# Shaping a minibinder against a glutaredoxin domain

A tryptophan stands between the two cysteines of a Cys-Pro-Trp-Cys motif, at the heart of the site considered here. The target is a glutaredoxin domain-containing protein from an Opitutae bacterium, and the binder is a 79-residue minibinder. All structures and binding effects below are a model's predictions, presumably reasonable guesses, and none has been measured.

Target sequence: MSEEEGLPRRFAIFLRLNMVVPEMKEPILYVKQGCPWCVDALAYFEDKQIKLNVVDVRNDPRKMDELLAVSGQTLTPTLKNGDFVVADFDLQEFEQALSANPEEAEKLGF

Starting binder: QRLRVLDVQAIFERLRRNLLNSYRAVAYIFTVELPSGEVRVVRVERRPRRRRGRYMPVTLDGREYYYDYDNMELVLIRQ

Backbone model:
Amino acid sequence: MSEEEGLPRRFAIFLRLNMVVPEMKEPILYVKQGCPWCVDALAYFEDKQIKLNVVDVRNDPRKMDELLAVSGQTLTPTLKNGDFVVADFDLQEFEQALSANPEEAEKLGF
Amino acid sequence: QRLRVLDVQAIFERLRRNLLNSYRAVAYIFTVELPSGEVRVVRVERRPRRRRGRYMPVTLDGREYYYDYDNMELVLIRQ
């Protein structure tokens, strides 16, 4: 184990924290208040028991800029998990993205 | 021509059962403020989006609107 694989997960997290910005352990779901598809997405992930970092970008220009930077657009819901981004989806579109990316689906807990 | 949307909710518990078995319609509950200040509650049947569309029509008092979710407003559709 050349880097951190010989360590317990708790130690591996500690080492990464010291060398990079803190990694969010949970996927990020960008939402807007009043977005019907966001309501669907939140219920869907809750039903699947997937913990999210929910970021509401309505009335928060800094969070809107973050959404734009990670996805190239400003519509919601948008999911980010590491380098995997699914932008502006309904649940059918999201499940199609998972089917096309099974490794990413596994990382999310599907 | 524009009605303010105060809130959007969905019916989850029945839909969770439906989502486990099928993608049957999910209903949204819109709370809408009329120009008079009266607050109305409108049920909107959920439908899958069409390609490139965020179009969501909402009928209130026999008139059809589309939902502008960025501004949280119902905008009257001209025929």

That tryptophan is target W37, in a helix with P36, V39 and D40. Nearby target loops supply K32 through C35, R58, L75 and T76, and an acidic stretch runs from D88 to E93. Each mutant is compared with the template, meaning the best design so far.

## L6F

Following L6F, the binder is predicted to hold the target about as tightly as the template does. Position 6, in the binder's first strand, only grazes target Q33 as either leucine or phenylalanine, so the ring finds little to do. The binder moves a little and its R49 loses a backbone hydrogen bond to target D90. The template is unchanged.

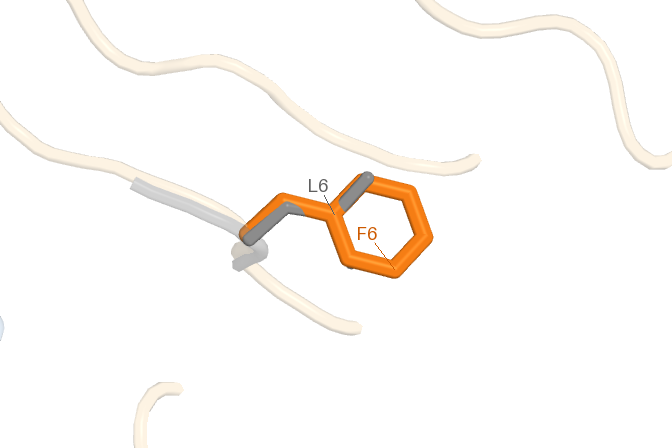
L6F, with no target residue near enough to draw; close-ups show the old side chain in gray, the new one in orange and target residues in blue. In every panel, a dashed line is a polar contact in that particular model; a bond that most other predictions lack is treated as absent in the text.

## Y28W/D70E

The model suggests that Y28W/D70E hinders recognition of the target. Binder Y28, in the second strand, lies against target P36 and D40 and hydrogen-bonds to D40. Tryptophan lacks the hydroxyl and keeps only the P36 contact. In a binder loop, E70 preserves the aspartate's salt bridge to target K32 and backbone hydrogen bond to R58.

The binder also shifts, gaining contacts with target V39 and D40 while its R49 lets go of W37 and D88. The lost hydroxyl is a plausible cause, but the pair cannot be separated. Neither replacement is kept.

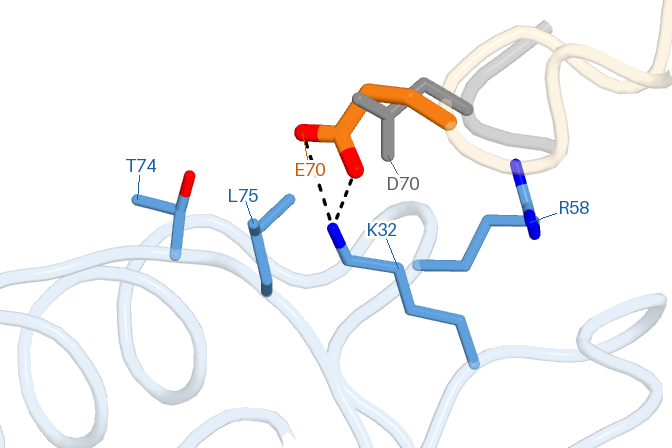
D70E beside target K32, R58, T74 and L75.

## R46I/M56L

For R46I/M56L, the predicted effect on binding is unfavorable. Both positions lie in binder loops. R46 forms a salt bridge with target D40, which an uncharged isoleucine cannot replace, whereas L56 still covers target P36 and W37 as methionine did. The missing charge may matter, though the binder also moves and loses contacts with target D90 and K32. The template stays.

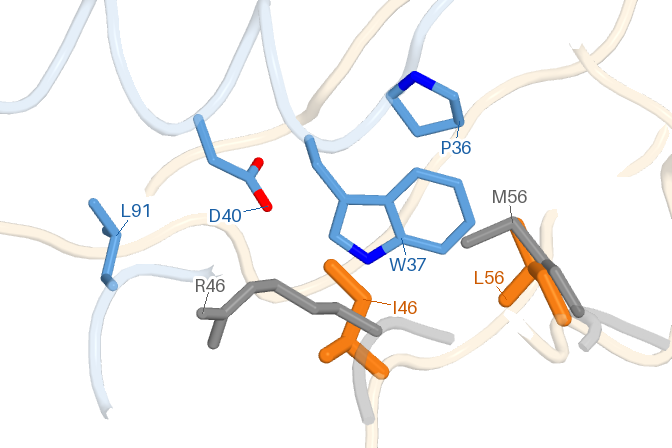
R46I and M56L with target P36, W37, D40 and L91.

## F30Y

F30Y is expected to give a far looser binder than the template. Binder F30, in the second strand, just brushes target P36, and with tyrosine there the model cannot place the binder reliably. Perhaps the added hydroxyl has no room or no partner, but so light a contact does not explain so large a loss. F30 stays.

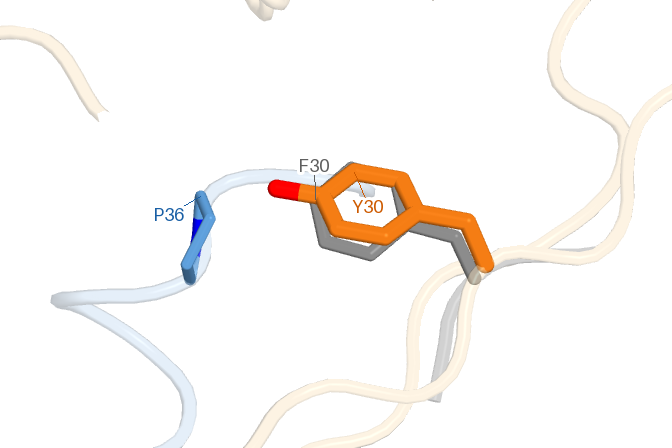
F30Y near target P36, with the mutant laid onto the earlier design's pose.

## Y67E

The Y67E mutant is predicted to bind much less tightly. Binder Y67, in the fifth strand, rests against target G34 and P36 and hydrogen-bonds to the G34 backbone. Glycine and proline offer a good surface for a flat ring and no positive charge for a carboxylate, which may be why glutamate yields no dependable complex. Y67 is retained.

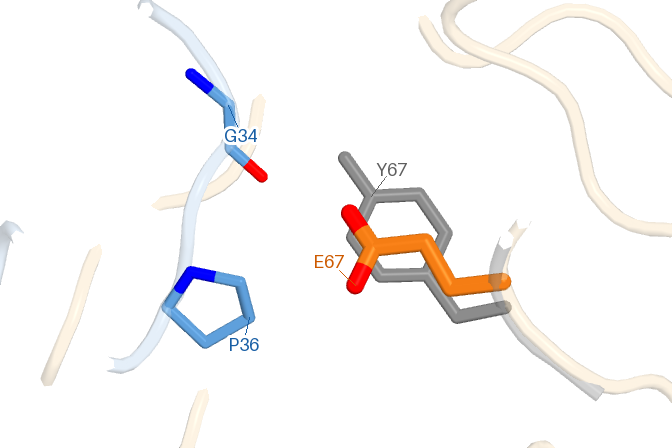
Y67E by target G34 and P36, with the mutant superimposed on the earlier design's pose.

## A10T/M56F

With A10T/M56F, computed binding is weaker than the template's. The binder docks differently: position 10 in its first strand, formerly just within reach of target V39, now meets Q96, and loop residue 56 leaves target P36 and W37. A rigid phenyl ring may fit there less well than methionine, but either replacement could drive the move. Both are dropped.

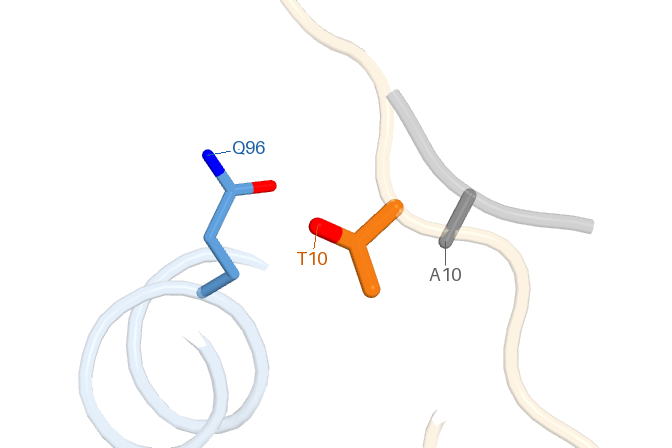
A10T with target Q96, the old binder overlaid on the new pose.

## L20K/D70W

Following L20K/D70W, the binder is predicted to grip the target less tightly. Binder loop position 20 stays clear of the target with either side chain. W70 loses both the salt bridge to target K32 and the backbone hydrogen bond to R58, and the binder adopts another arrangement. Removing the acid opposite a lysine is the likelier cause, although it is not tested alone. Neither is carried forward.

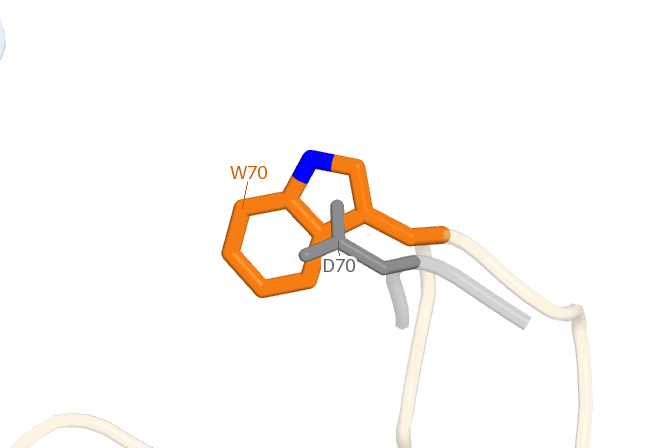
D70W, with the old binder laid onto the new pose and no target residue close enough to draw.

## Y69W

The model suggests that Y69W severely hinders recognition. Binder Y69 sits in a loop against target K32, C35 and W37, hydrogen-bonding to the T76 backbone and, through its own backbone, to R58. With tryptophan, no trustworthy placement emerges. The broader indole probably overfills this enclosed spot, and the template stands.

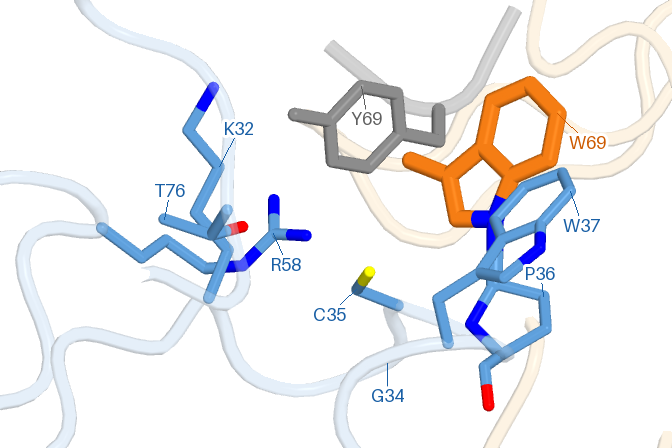
Y69W among target K32, G34, C35, P36, W37, R58 and T76.

## R43E/Y66K

The predicted effect of R43E/Y66K on binding is roughly nil. These positions, in the binder's third and fifth strands, have no lasting hold on the target before or after, which may be why both tolerate a change of charge. A small shift gives binder S22 a hydrogen bond to target D47 and costs contacts from binder V8 and R54. The template is unchanged.

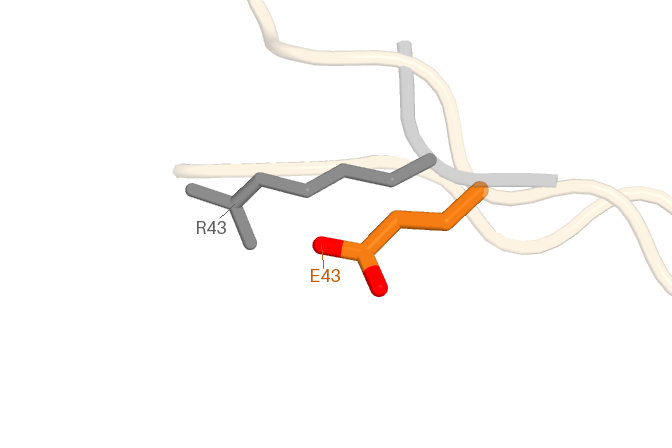
R43E, with no target residue within drawing distance.

## Y69V

Y69V is expected to make a far tighter binder than the template. In this binder loop, valine gives up the tyrosine's contact with target K32 and its hydrogen bond to T76, but still touches C35 and W37 and keeps the backbone hydrogen bond to R58. The binder resettles, and its R24 gains a salt bridge to target E95.

Read alongside Y69W, this suggests that space is limited and a compact nonpolar side chain seats better. A residue can make fewer contacts and still be the better fit. Y69V becomes the template.

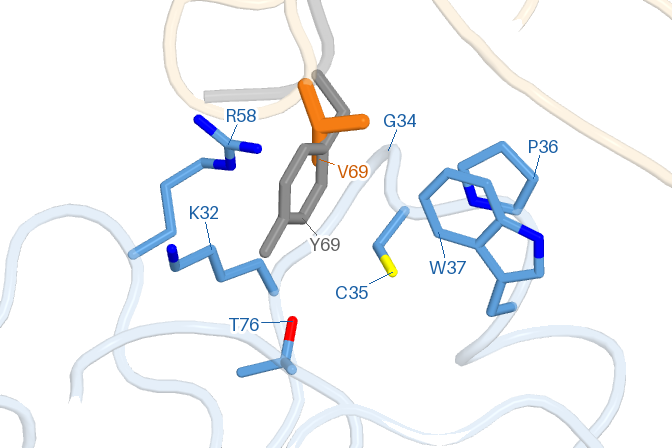
Y69V surrounded by target K32, G34, C35, P36, W37, R58 and T76.

## P48Q

The P48Q mutant is predicted to bind much less tightly than the new template. Binder P48 only skims target D90 and Q92, and glutamine loses even that. More tellingly, neighboring binder R49 loses its contact with target W37 and its hydrogen bond and salt bridge to D88. Proline restricts the backbone, so it probably holds this loop in a shape that aims R49. P48 stays.

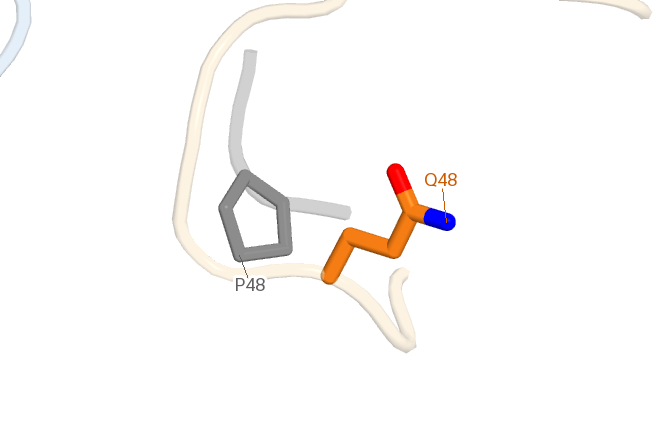
P48Q, with the old binder placed on the new pose and no target residue near enough to show.

## E13M/G53E

With E13M/G53E, modelled binding is weaker. Binder position 13, in the first strand, does not engage the target either way, and loop position 53 only grazes target W37 as glycine or glutamate. Binder R52 gains a hydrogen bond to the target A87 backbone, while binder V69 loses contact with W37. This mutant alone cannot assign the loss, and it is set aside.

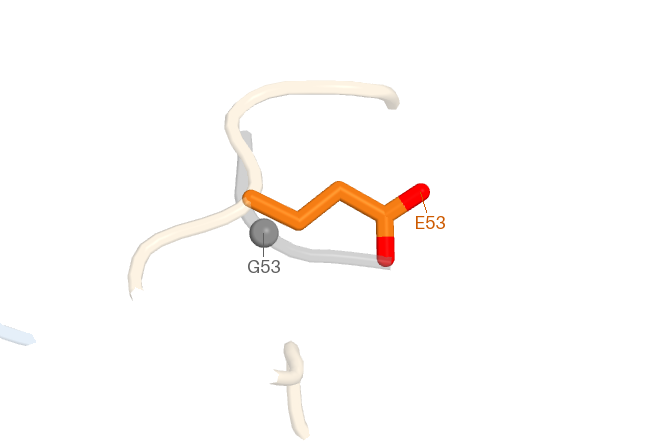
G53E in the double mutant, with no target residue close enough to draw.

## G53E

Following G53E alone, the binder is again predicted to hold the target less tightly, so this replacement suffices for a loss. Its light touch on target W37 persists, but binder V69 again leaves W37, R49 leaves target F89, and R24 loses its bridge to target E95. The loop may need glycine's backbone freedom, or an added acid may be unwelcome near the target's acidic stretch. G53 remains.

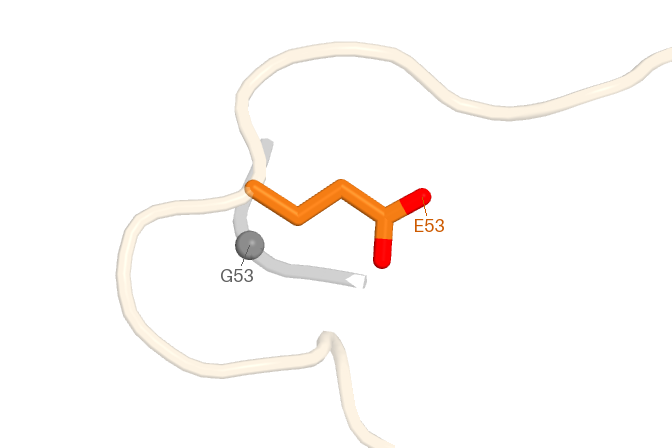
G53E on its own, with no target residue near enough to appear.

## E13M/P48Q

The model suggests that E13M/P48Q hinders recognition. Binder M13 still does not engage the target, and Q48 again loses the proline's light contacts while R49 releases target W37 and D88. This time binder R50 takes over both partners, and binder R14 forms a salt bridge with target D47. That substitution may explain why the loss is milder than with P48Q alone, though how M13 would promote it is unclear. The template stays.

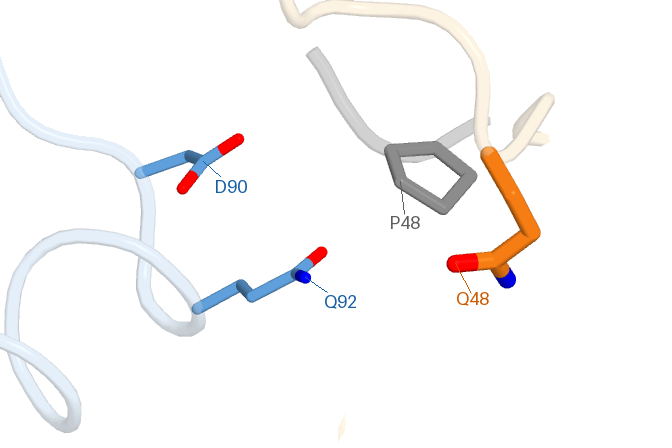
P48Q in the double mutant, near target D90 and Q92.

## R49A

For R49A, the predicted effect on binding is strongly unfavorable. From its loop, binder R49 lies along target W37, D88, F89 and D90, forms salt bridges with D88 and E93, and makes hydrogen bonds involving the backbone at D88 and D90. Alanine merely brushes D90 and Q92, and the bridge from binder R24 to target E95 also goes. Arginine seems suited here because its long stem can lie against aromatic rings while its charged tip reaches the acids. R49 is kept.

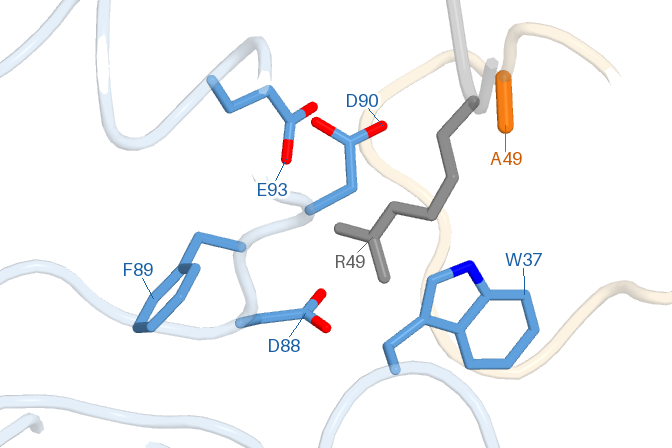
R49A facing target W37, D88, F89, D90 and E93.

## Q9R/A10L

Q9R/A10L is expected to give a tighter binder than the template. Both positions are in the binder's first strand. Position 9 stays off the target, but L10 now rests against target V39 and D40, where alanine scarcely reached V39. The gain comes despite binder F12 leaving target A43 and binder R24 losing target E95. Better nonpolar coverage of the helix is the natural inference, although a contribution from R9 cannot be excluded. This mutant becomes the template.

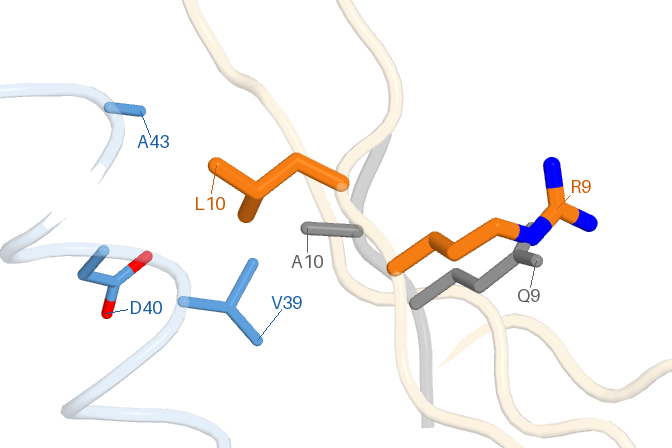
Q9R and A10L alongside target V39, D40 and A43.

## Y28R

The Y28R mutant is predicted to bind far less tightly. In the binder's second strand, arginine still touches target P36 and trades the tyrosine's packing and hydrogen bond at D40 for a salt bridge. Elsewhere, binder R49 loses packing against target D88, and binder R50 its hydrogen bond to target Q92. As with tryptophan, the side chain no longer lies against D40, suggesting that tyrosine's shape and hydroxyl matter more than a matching charge. Y28 stays.

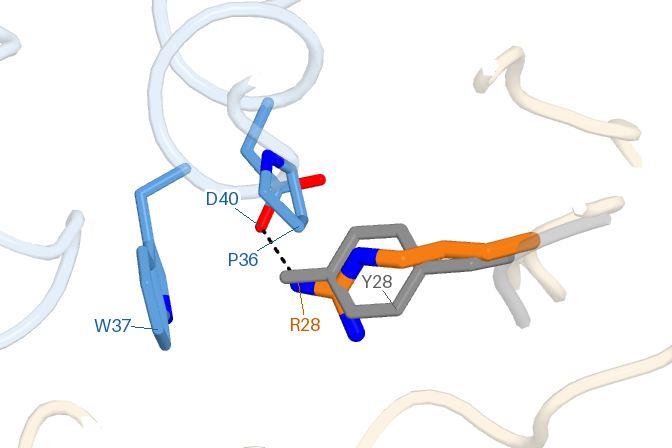
Y28R with target P36, W37 and D40.

## The final design

The best design is the starting binder with Q9R/A10L/Y69V. It is predicted to bind far better than the start, and its interface is modelled with confidence.

Final binder: QRLRVLDVRLIFERLRRNLLNSYRAVAYIFTVELPSGEVRVVRVERRPRRRRGRYMPVTLDGREYYYDVDNMELVLIRQ

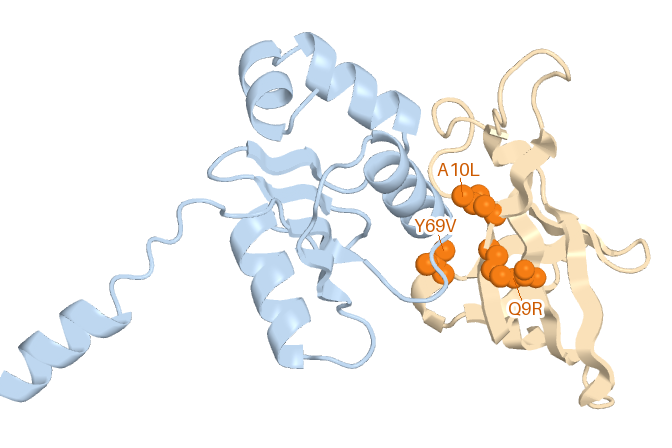
The whole final complex, with the target pale blue, the binder pale orange and side chains that differ from the start as orange spheres.

## What this target wants

The predictions favor close-fitting, largely nonpolar cover over target G34 through W37, supplied by binder V8, M56, Y67, V69 and M72. Position 69 does best with a compact side chain, while tyrosine is preferred at 67 and at 28, each pairing ring contact with a hydrogen bond. Leucine at 10, introduced together with R9, extends the cover to target V39.

Around that core, the predictions favor complementary charges. Binder R49 is the clearest case, reaching target D88 and E93, and P48 and G53 probably shape its loop. The favored design also keeps binder R54 against target D88, R46 against D40 and D70 against K32, though none of these is tested alone.

The changes to avoid, by these predictions, are extra bulk at binder position 69, a hydroxyl at 30, glutamate at 53 or 67, arginine at 28, and loss of P48 or R49.